The target is the transcription elongation factor SPT4 homolog from Saliceae.

Target sequence: MGSAAAQIPTSFGHELRACLRCRLVKTYDQFRESGCENCPFFKMDEDHERVVDCTTPNFTGIISVMDPSRSWAARWLRIGRFVPGCYTLAVSEALPEDLQNLCEDERVPYIPPKRV

Starting antibody Fv, with its heavy chain (HC) and light chain (LC) each numbered sequentially: VH: DVQLQESGPSLVKPSQTLSLTCSVTGDSVDNGYWSWIRKFPGNRLEYMGYVFNEEFIFYNPSLKSRISITRDTSKNQYYLDLNSVTTEDTATYYCANLSKGYWGQGTLVTVSA VL: DIVLTQSPATLSVTPGNSVSLSCRASQSVSDSLHWYQQKSHESPRLLIKYASLRQSGIPSRFSGSGSGTDFTLSINSVETEDFGMYFCQQTYGDQITFGGGTKLEIK

The predicted pose of the binder on its target:
């Protein structure tokens, strides 16, 4: 049974946000309603403040990845183990320290954005 | 410090195109949602649309094919074109990035014969 | 379109007193409801994002509450600098819409 796909931002969304851990792109309301499909431990669907803390509107580029385990783009972007969905090429903000600690406690990888 | 500044004509004749420029300093228009909002006499606000990179542009359906929002990243500017204006388009026009809380000072545009 | 109805249209208050401003949506907007202040001859200023998240630099006397269709902006101990127009805005629907505003004025 394959991974369920993440929600796709299909509207003329004006609140697109990218997950600061996995770079999944959804609208604010999609994150608020269903959370991040790759990062359920953020519990964004339980607390709107978690959506704001775990996602950013400050991202560059979007790519749709329908089969991340078999995609050269997904391998290059380090999302091969994430669900199908829309992903950003880069985020310019790091995950807040408390939430980085949560990733460590959950034993999931977090790679902060490159500094320029 | 981030600053947004509207520029363009203050008087436009009916049936002409209203063209405005927003100049942004302290942040890049290559990033985020860059909007136009207008305020009519009587304090009613209307969201006109945004540009977010070349793939995502939103226009208020009430403005339909009359509106165009574009950007020039090399000049760090973005633009509003509103075609076929009427006196009902008289308003103060703001450029803004609502998610980051930036607003320009606004520019009054009067549409009058 | 989602219509936002603000009440009252005008609210007169003596400085030091507290007030509440109402914004009602024609259908649920979840918590995607935001509050702005606009003083005379100034651009709007974002006060509260997502119903209750006070923005940086906004005094703690401002607070927001509500979800779904009924939202309130509260100002505890109004100061003279708080007089002006207040607008709600929703970003849940396909189109962003604003409320008609509440004018907060000195009594």
């Amino acid at each position: 049974m394959g991974s369920a796909a993440a929600q796709i931002p299909t509207s003329f969304g004006h609140e697109l946000r990218a997950c600061l851990r996995c770079r999944l792109v959804k609208t604010y309301d999609q994150f608020r309603e269903s959370g991040c499909e790759n990062c359920p431990f953020f519990k964004m669907d339980e607390d709107h403040e978690r959506v704001v803390d775990c996602t950013t509107p400050n991202f560059t580029g979007i790519i749709s990845v329908m089969d991340p385990s078999r995609s050269w783009a997904a391998r290059w972007l380090r999302i091969g183990r994430f669900v199908p969905g829309c992903y950003t090429l880069a985020v310019s903000e790091a995950l807040p320290e408390d939430l980085q600690n949560l990733c460590e406690d959950e034993r999931v990888p977090y790679i902060p954005p490159k500094r320029v | 410090d981030v600053q947004l500044q509207e520029s363009g004509p203050s008087l436009v004749k009916p049936s002409q195109t209203l063209s405005l420029t927003c100049s942004v300093t302290g942040d890049s228009v290559d990033n985020g949602y860059w909007s136009w909002i207008r305020k009519f006499p009587g304090n009613r606000l209307e969201y006109m649309g945004y540009v977010f990179n070349e793939e995502f542009i939103f226009y208020n359906p009430s403005l339909k094919s009359r509106i165009s929002i574009t950007r020039d990243t090399s000049k760090n500017q973005y633009y509003l074109d509103l075609n076929s204006v009427t006196t009902e388009d008289t308003a103060t026009y703001y450029c803004a990035n609502l998610s980051k809380g930036y607003w320009g000072q606004g520019t009054l545009v009067t549409v009058s014969a | 379109d989602i219509v936002l109805t603000q009440s009252p249209a005008t609210l007169s208050v003596t400085p030091g007193n507290s007030v509440s401003l109402s914004c009602r949506a024609s259908q649920s907007v979840s918590d995607s409801l935001h509050w702005y202040q606009q003083k005379s001859h100034e651009s709007p200023r974002l006060l509260i994002k997502y119903a209750s998240l006070r923005q940086s630099g906004i005094p703690s006397r401002f607070s927001g509450s509500g979800s779904g269709t009924d939202f309130t902006l509260s100002i505890n101990s109004v100061e003279t600098e708080d007089f002006g127009m207040y607008f709600c805005q929703q970003t849940y629907g396909d189109q962003i819409t604003f409320g008609g505003g509440t004018k907060l004025e000195i009594k």

All structures and binding effects here are computed, and would need experiments to confirm them.

## Mutant 1

HC N31 grazes target N58, F59, T60 and S92, HC E54 has no steady contact, and LC I96 rests against target H14. Do HC N31R, HC E54D and LC I96F undermine what the starting design does well?

Prediction: Yes, they undermine it. The mutant cannot be placed reliably on the target. The larger arginine or phenylalanine may crowd the interface, but no single mutation can be blamed.

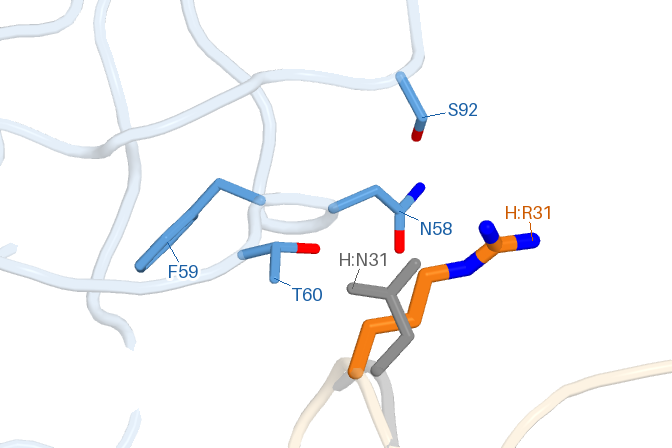
HC N31R overlaid on the earlier pose, with the old side chain gray, the new one orange, and target N58, F59, T60 and S92 blue. In every panel, a dashed line is a polar contact in that particular model; a bond that most other predictions lack is treated as absent in the text.

## Mutant 2

LC S32 hydrogen-bonds to target D29. Is there any binding penalty from LC S32Y?

Prediction: Yes, a penalty is expected, so the starting design stays. No clear binding arrangement emerges. Tyrosine keeps a hydroxyl but carries it on a bulky ring, which probably does not fit where serine did.

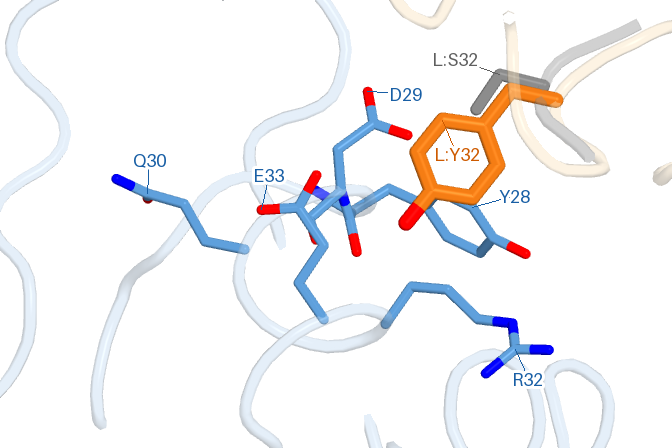
LC S32Y overlaid on the earlier pose, near target Y28, D29, R32 and E33.

## Mutant 3

LC Q55 makes no steady contact with the target. How does LC Q55E alter the interaction?

Prediction: The modelled interaction is enhanced, and this becomes the best design so far. The glutamate makes no steady contact either, but an unfavorable approach between two positive residues, LC K49 and target R17, disappears. The added negative charge may help indirectly by drawing that lysine aside.

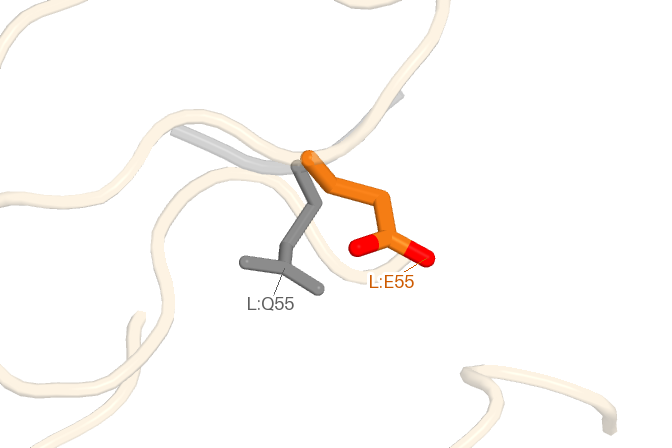
LC Q55E, with no target residue close enough to be drawn.

## Mutant 4

HC K100 lies against target N58 and hydrogen-bonds to it. Is the interaction likely to be reinforced by HC K100N?

Prediction: No, it is likely undermined, and the lysine stays. The mutant's position on the target is uncertain. Lysine's reach or charge may matter in this setting, though there are no dependable contacts to show it.

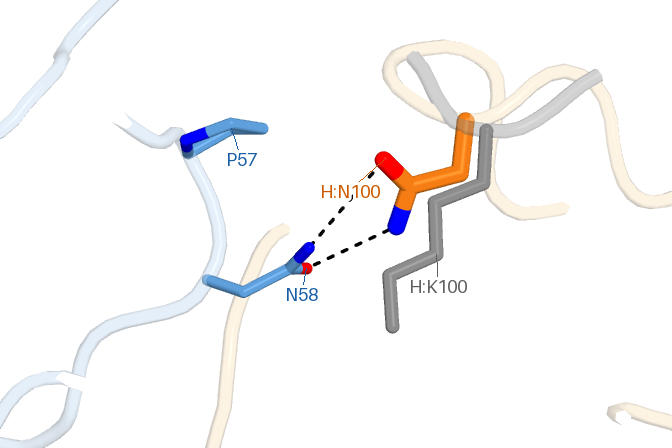
HC K100N beside target P57 and N58.

## Mutant 5

HC S99 sits against target P57. Suppose HC S99Q were introduced: what would happen to binding?

Prediction: Probably little change at all, so it is not kept. Glutamine still touches target P57 and also reaches target E15, forming a hydrogen bond. The cost of taking a flexible polar side chain out of water may cancel that gain.

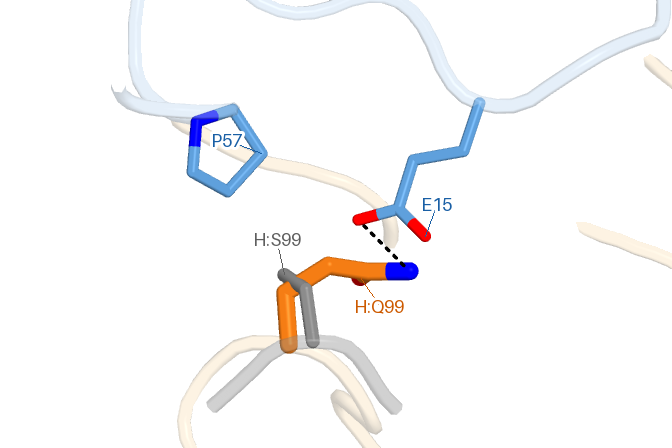
HC S99Q beside target E15 and P57.

## Mutant 6

LC Y92 leans on target D29. Does LC Y92Q undermine the best design so far?

Prediction: No, it keeps pace, though it is not adopted. Glutamine hydrogen-bonds to target D29, while bonds from HC N31 to target T60 and from LC Y50 to target E15 are lost. The aromatic ring seems dispensable when a polar contact replaces it.

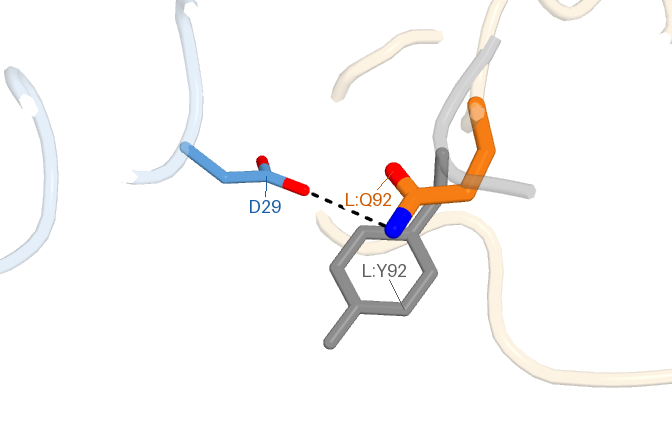
LC Y92Q beside target D29.

## Mutant 7

HC F58 has no steady contact. LC D31 forms a salt bridge with target R32, hydrogen-bonds to target Y28 and touches target H48. LC Y50 lies against target Y28 and V52 and hydrogen-bonds to target E15 and H48. Is there any binding penalty from HC F58L, LC D31Q and LC Y50I?

Prediction: Yes, a large computed penalty, and the set is dropped. No trustworthy complex is obtained. Removing a charge and an aromatic ring from the same patch may be too much, but their shares cannot be separated.

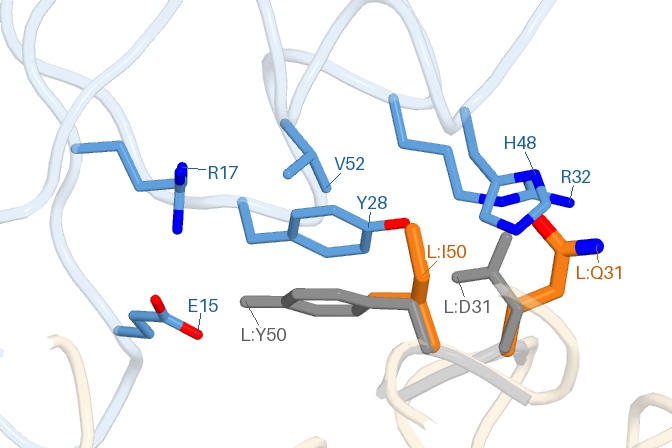
LC Y50I and LC D31Q overlaid on the earlier pose, near target E15, Y28, R32, H48 and V52.

## Mutant 8

HC G32 brushes target P57, N58 and F59, LC Y92 rests on target D29, and LC D94 grazes target S11 and H14. How do HC G32T, LC Y92G and LC D94E alter the interaction?

Prediction: The modelled interaction is diminished, and none is kept. All three new residues make only glancing contact. HC Y33 gains packing against target E15, but HC K100 loses its packing against target N58. Leaving target D29 without a side chain to meet at LC position 92 may contribute.

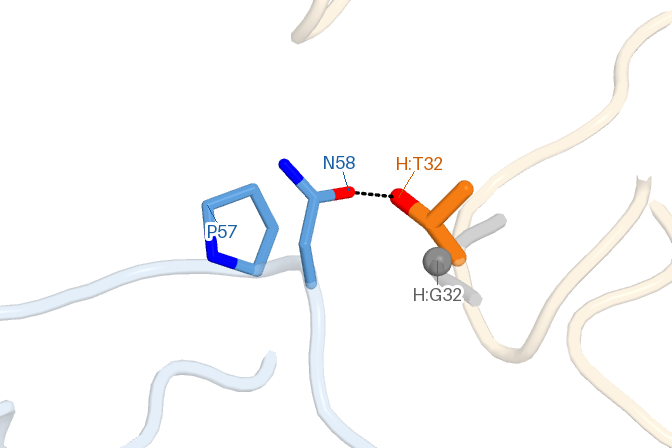
HC G32T beside target P57 and N58.

## Mutant 9

HC Y33 presses on target L16, LC L53 touches target H48, E49 and V52, and LC G93 has no steady contact. Are HC Y33F, LC L53I and LC G93P likely to reinforce the interaction?

Prediction: No, it is likely undermined severely, and they are discarded. The mutant finds no well-defined seat. A missing hydroxyl, altered branching or a loop stiffened by proline could each be responsible.

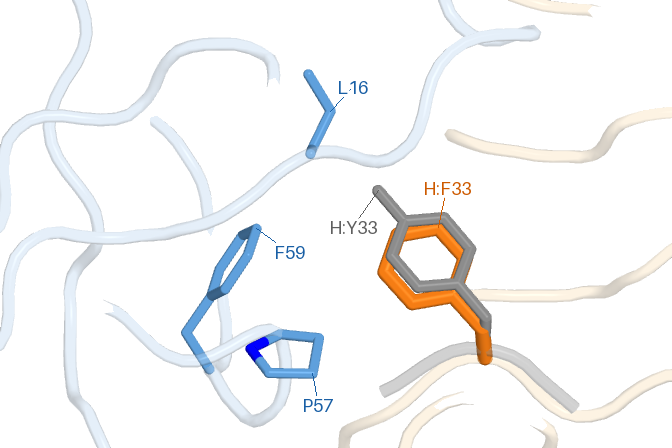
HC Y33F overlaid on the earlier pose, near target L16, P57 and F59.

## Mutant 10

Suppose HC Y33D alone were introduced, replacing the ring that meets target L16. What would happen to binding?

Prediction: It would probably weaken greatly, so tyrosine stays. The bound structure is uncertain. Aspartate is short and charged, and presumably a poor partner for a hydrophobic leucine.

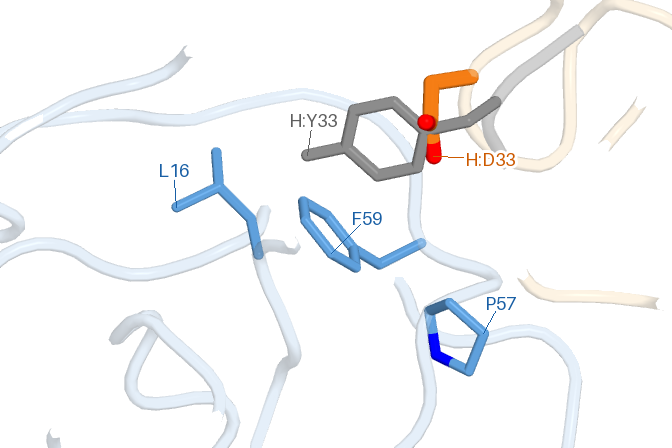
HC Y33D near target L16, P57 and F59.

## Mutant 11

HC Y33R swaps the same ring against target L16 for a long, positive side chain. Does it undermine the best design so far?

Prediction: Yes, it undermines it badly and is rejected. Again there is no reliable placement. With both charges faring poorly, this site appears to prefer an uncharged ring.

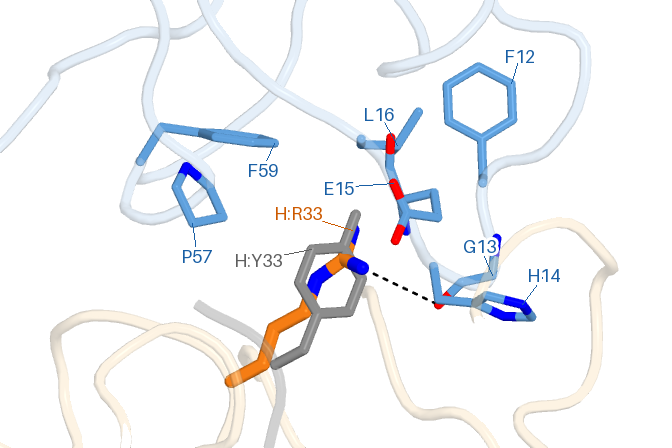
HC Y33R near target F12, H14, E15, L16 and F59.

## Mutant 12

HC K100 hydrogen-bonds to target N58, LC D31 engages target Y28, R32 and H48, and LC Y92 rests on target D29. Is there any binding penalty from HC K100N, LC D31A and LC Y92K?

Prediction: None; it is a predicted bonus, and all three join LC Q55E in the best design so far. LC K92 forms a salt bridge with target D29, HC N100 keeps the bond to target N58, and LC A31 only grazes target R32.

Elsewhere, HC G32 gains a backbone-to-backbone hydrogen bond with target F59, HC F52 reaches target G61, and LC S30 bonds to target R32. LC Y50 loses its bonds to target E15 and H48, as does LC S52 to target H48. The new charge pair and a shifted fit may outweigh these losses, though no mutation can take sole credit. HC K100N was unfavorable alone, so its effect seems to depend on its company.

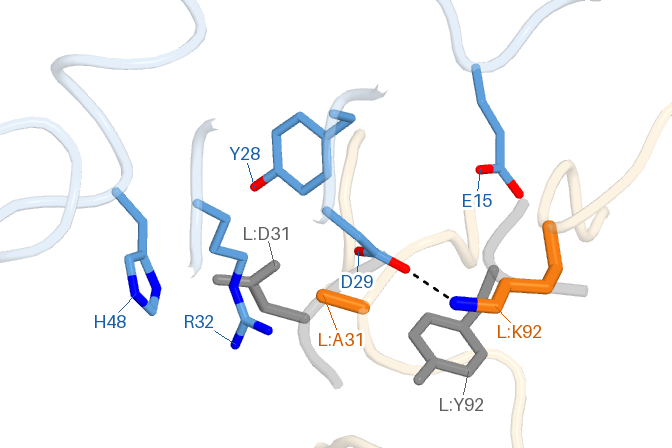
LC D31A and LC Y92K near target Y28, D29, R32 and H48.

## Mutant 13

HC S35 hydrogen-bonds to target H14, HC F52 covers target F59, G61 and I62, and HC F56 touches target F12 and I62. How do HC S35T, HC F52L and HC F56Y alter the interaction?

Prediction: The modelled interaction is sharply diminished, and the set is dropped. HC T35 merely brushes target H14, HC L52 has no steady contact, and HC Y56 keeps only target F12. Backbone bonds from HC D30 and HC G32 to target T60 and F59 also go, along with HC Y50's packing against target G13. Even conservative swaps appear to loosen this close fit.

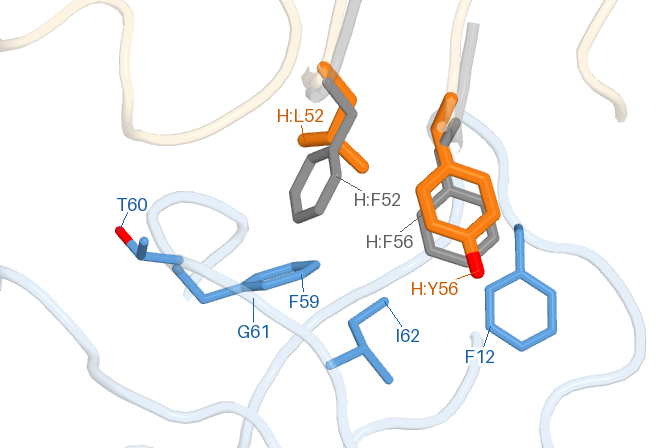
HC F52L and HC F56Y near target F12, F59, G61 and I62.

## Mutant 14

Is the interaction likely to be reinforced by HC F52L alone, replacing the ring over target F59, G61 and I62?

Prediction: No, it is likely undermined, and phenylalanine stays. Leucine holds none of those contacts, probably because it lacks the ring's broad face. The loss is smaller than in mutant 13, suggesting that the other mutations there added harm.

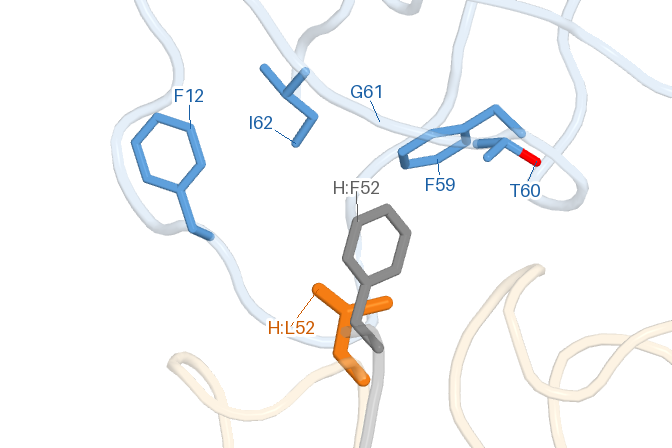
HC F52L near target F59, T60, G61 and I62.

## Mutant 15

HC F52 covers that same patch, and LC I96 touches target H14. LC Y50 now hydrogen-bonds to target R17 while lying against target Y28 and V52. Suppose HC F52G, LC Y50L and LC I96L were introduced: what would happen to binding?

Prediction: It would probably weaken greatly, so none is kept. The mutant has no dependable bound arrangement, plausibly because each chain loses an interface ring.

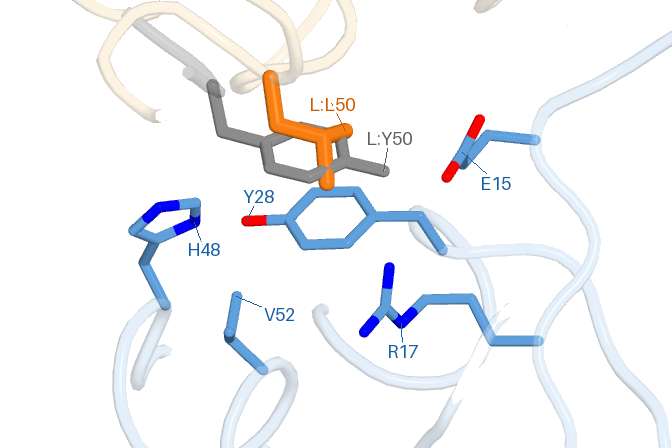
LC Y50L near target E15, R17, Y28, H48 and V52.

## Mutant 16

HC L98 grazes target H14, LC D94 skims target F12, G13 and H14, and LC Y50 meets target R17, Y28 and V52. Do HC L98I, LC Y50L and LC D94T undermine the best design so far?

Prediction: Yes, severely, and they are set aside. The complex cannot be modelled with confidence. Every mutant replacing LC Y50 fares far worse, which points to that tyrosine, although it is never changed alone.

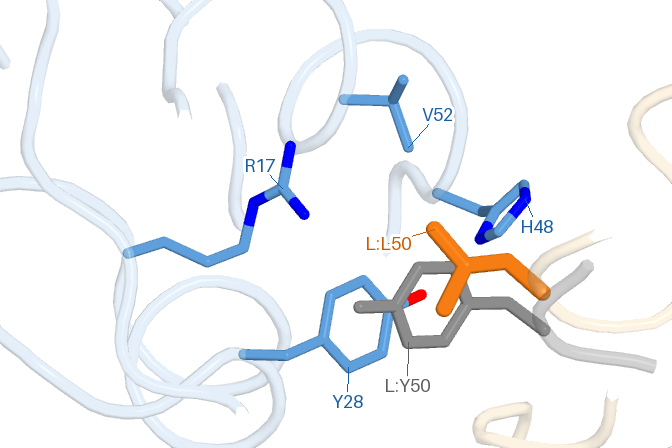
LC Y50L near target R17, Y28, H48 and V52.

## Mutant 17

HC N31 hydrogen-bonds to target T60. Is there any binding penalty from HC N31V?

Prediction: None; a bonus is expected, and the mutation is kept. Valine gives up that bond and nestles against target N58 and F59, while HC Y33 loses a contact with target H14. Compact nonpolar packing may be worth more here than a hydrogen bond that water can also supply.

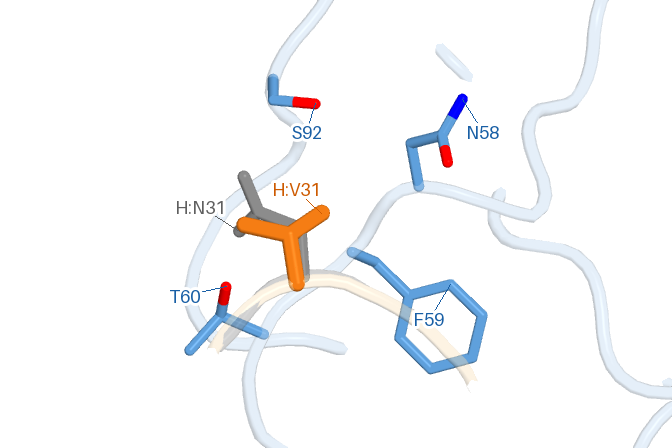
HC N31V near target N58, F59, T60 and S92.

## What the target wants

Mutant 17 is the best design overall and is predicted to bind far better than the start. It carries HC N31V, HC K100N, LC D31A, LC Q55E and LC Y92K.

Final sequence: VH: DVQLQESGPSLVKPSQTLSLTCSVTGDSVDVGYWSWIRKFPGNRLEYMGYVFNEEFIFYNPSLKSRISITRDTSKNQYYLDLNSVTTEDTATYYCANLSNGYWGQGTLVTVSA VL: DIVLTQSPATLSVTPGNSVSLSCRASQSVSASLHWYQQKSHESPRLLIKYASLRESGIPSRFSGSGSGTDFTLSINSVETEDFGMYFCQQTKGDQITFGGGTKLEIK

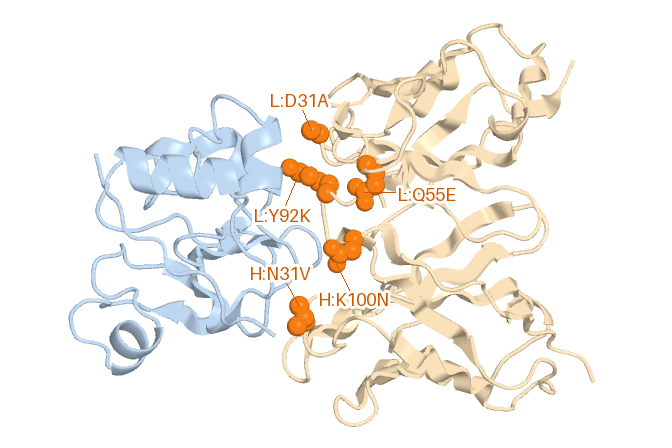
The final complex, with the target pale blue, the binder pale orange and the mutated side chains as orange spheres.

The predictions favor an aromatic core. HC F52 lies across target F59 to I62, HC F56 meets target F12 and I62, and HC Y33 and HC Y50 both bond to the backbone of target F12 in the final model. LC Y50 covers target Y28 and V52 and bonds to target R17, while HC S35, HC Y47 and LC I96 surround target H14.

Around that core, they favor a compact nonpolar residue at HC position 31 and a negative one at LC position 55, despite its lack of steady contact. They also favor, as a set, LC K92 opposite target D29, a small LC A31, and a polar HC N100 beside target N58.

They disfavor a charge at HC position 33, loss of the ring at HC position 52 and a bulky ring at LC position 32. Replacing LC Y50 with an aliphatic residue also looks risky, though that evidence comes only from combined mutations.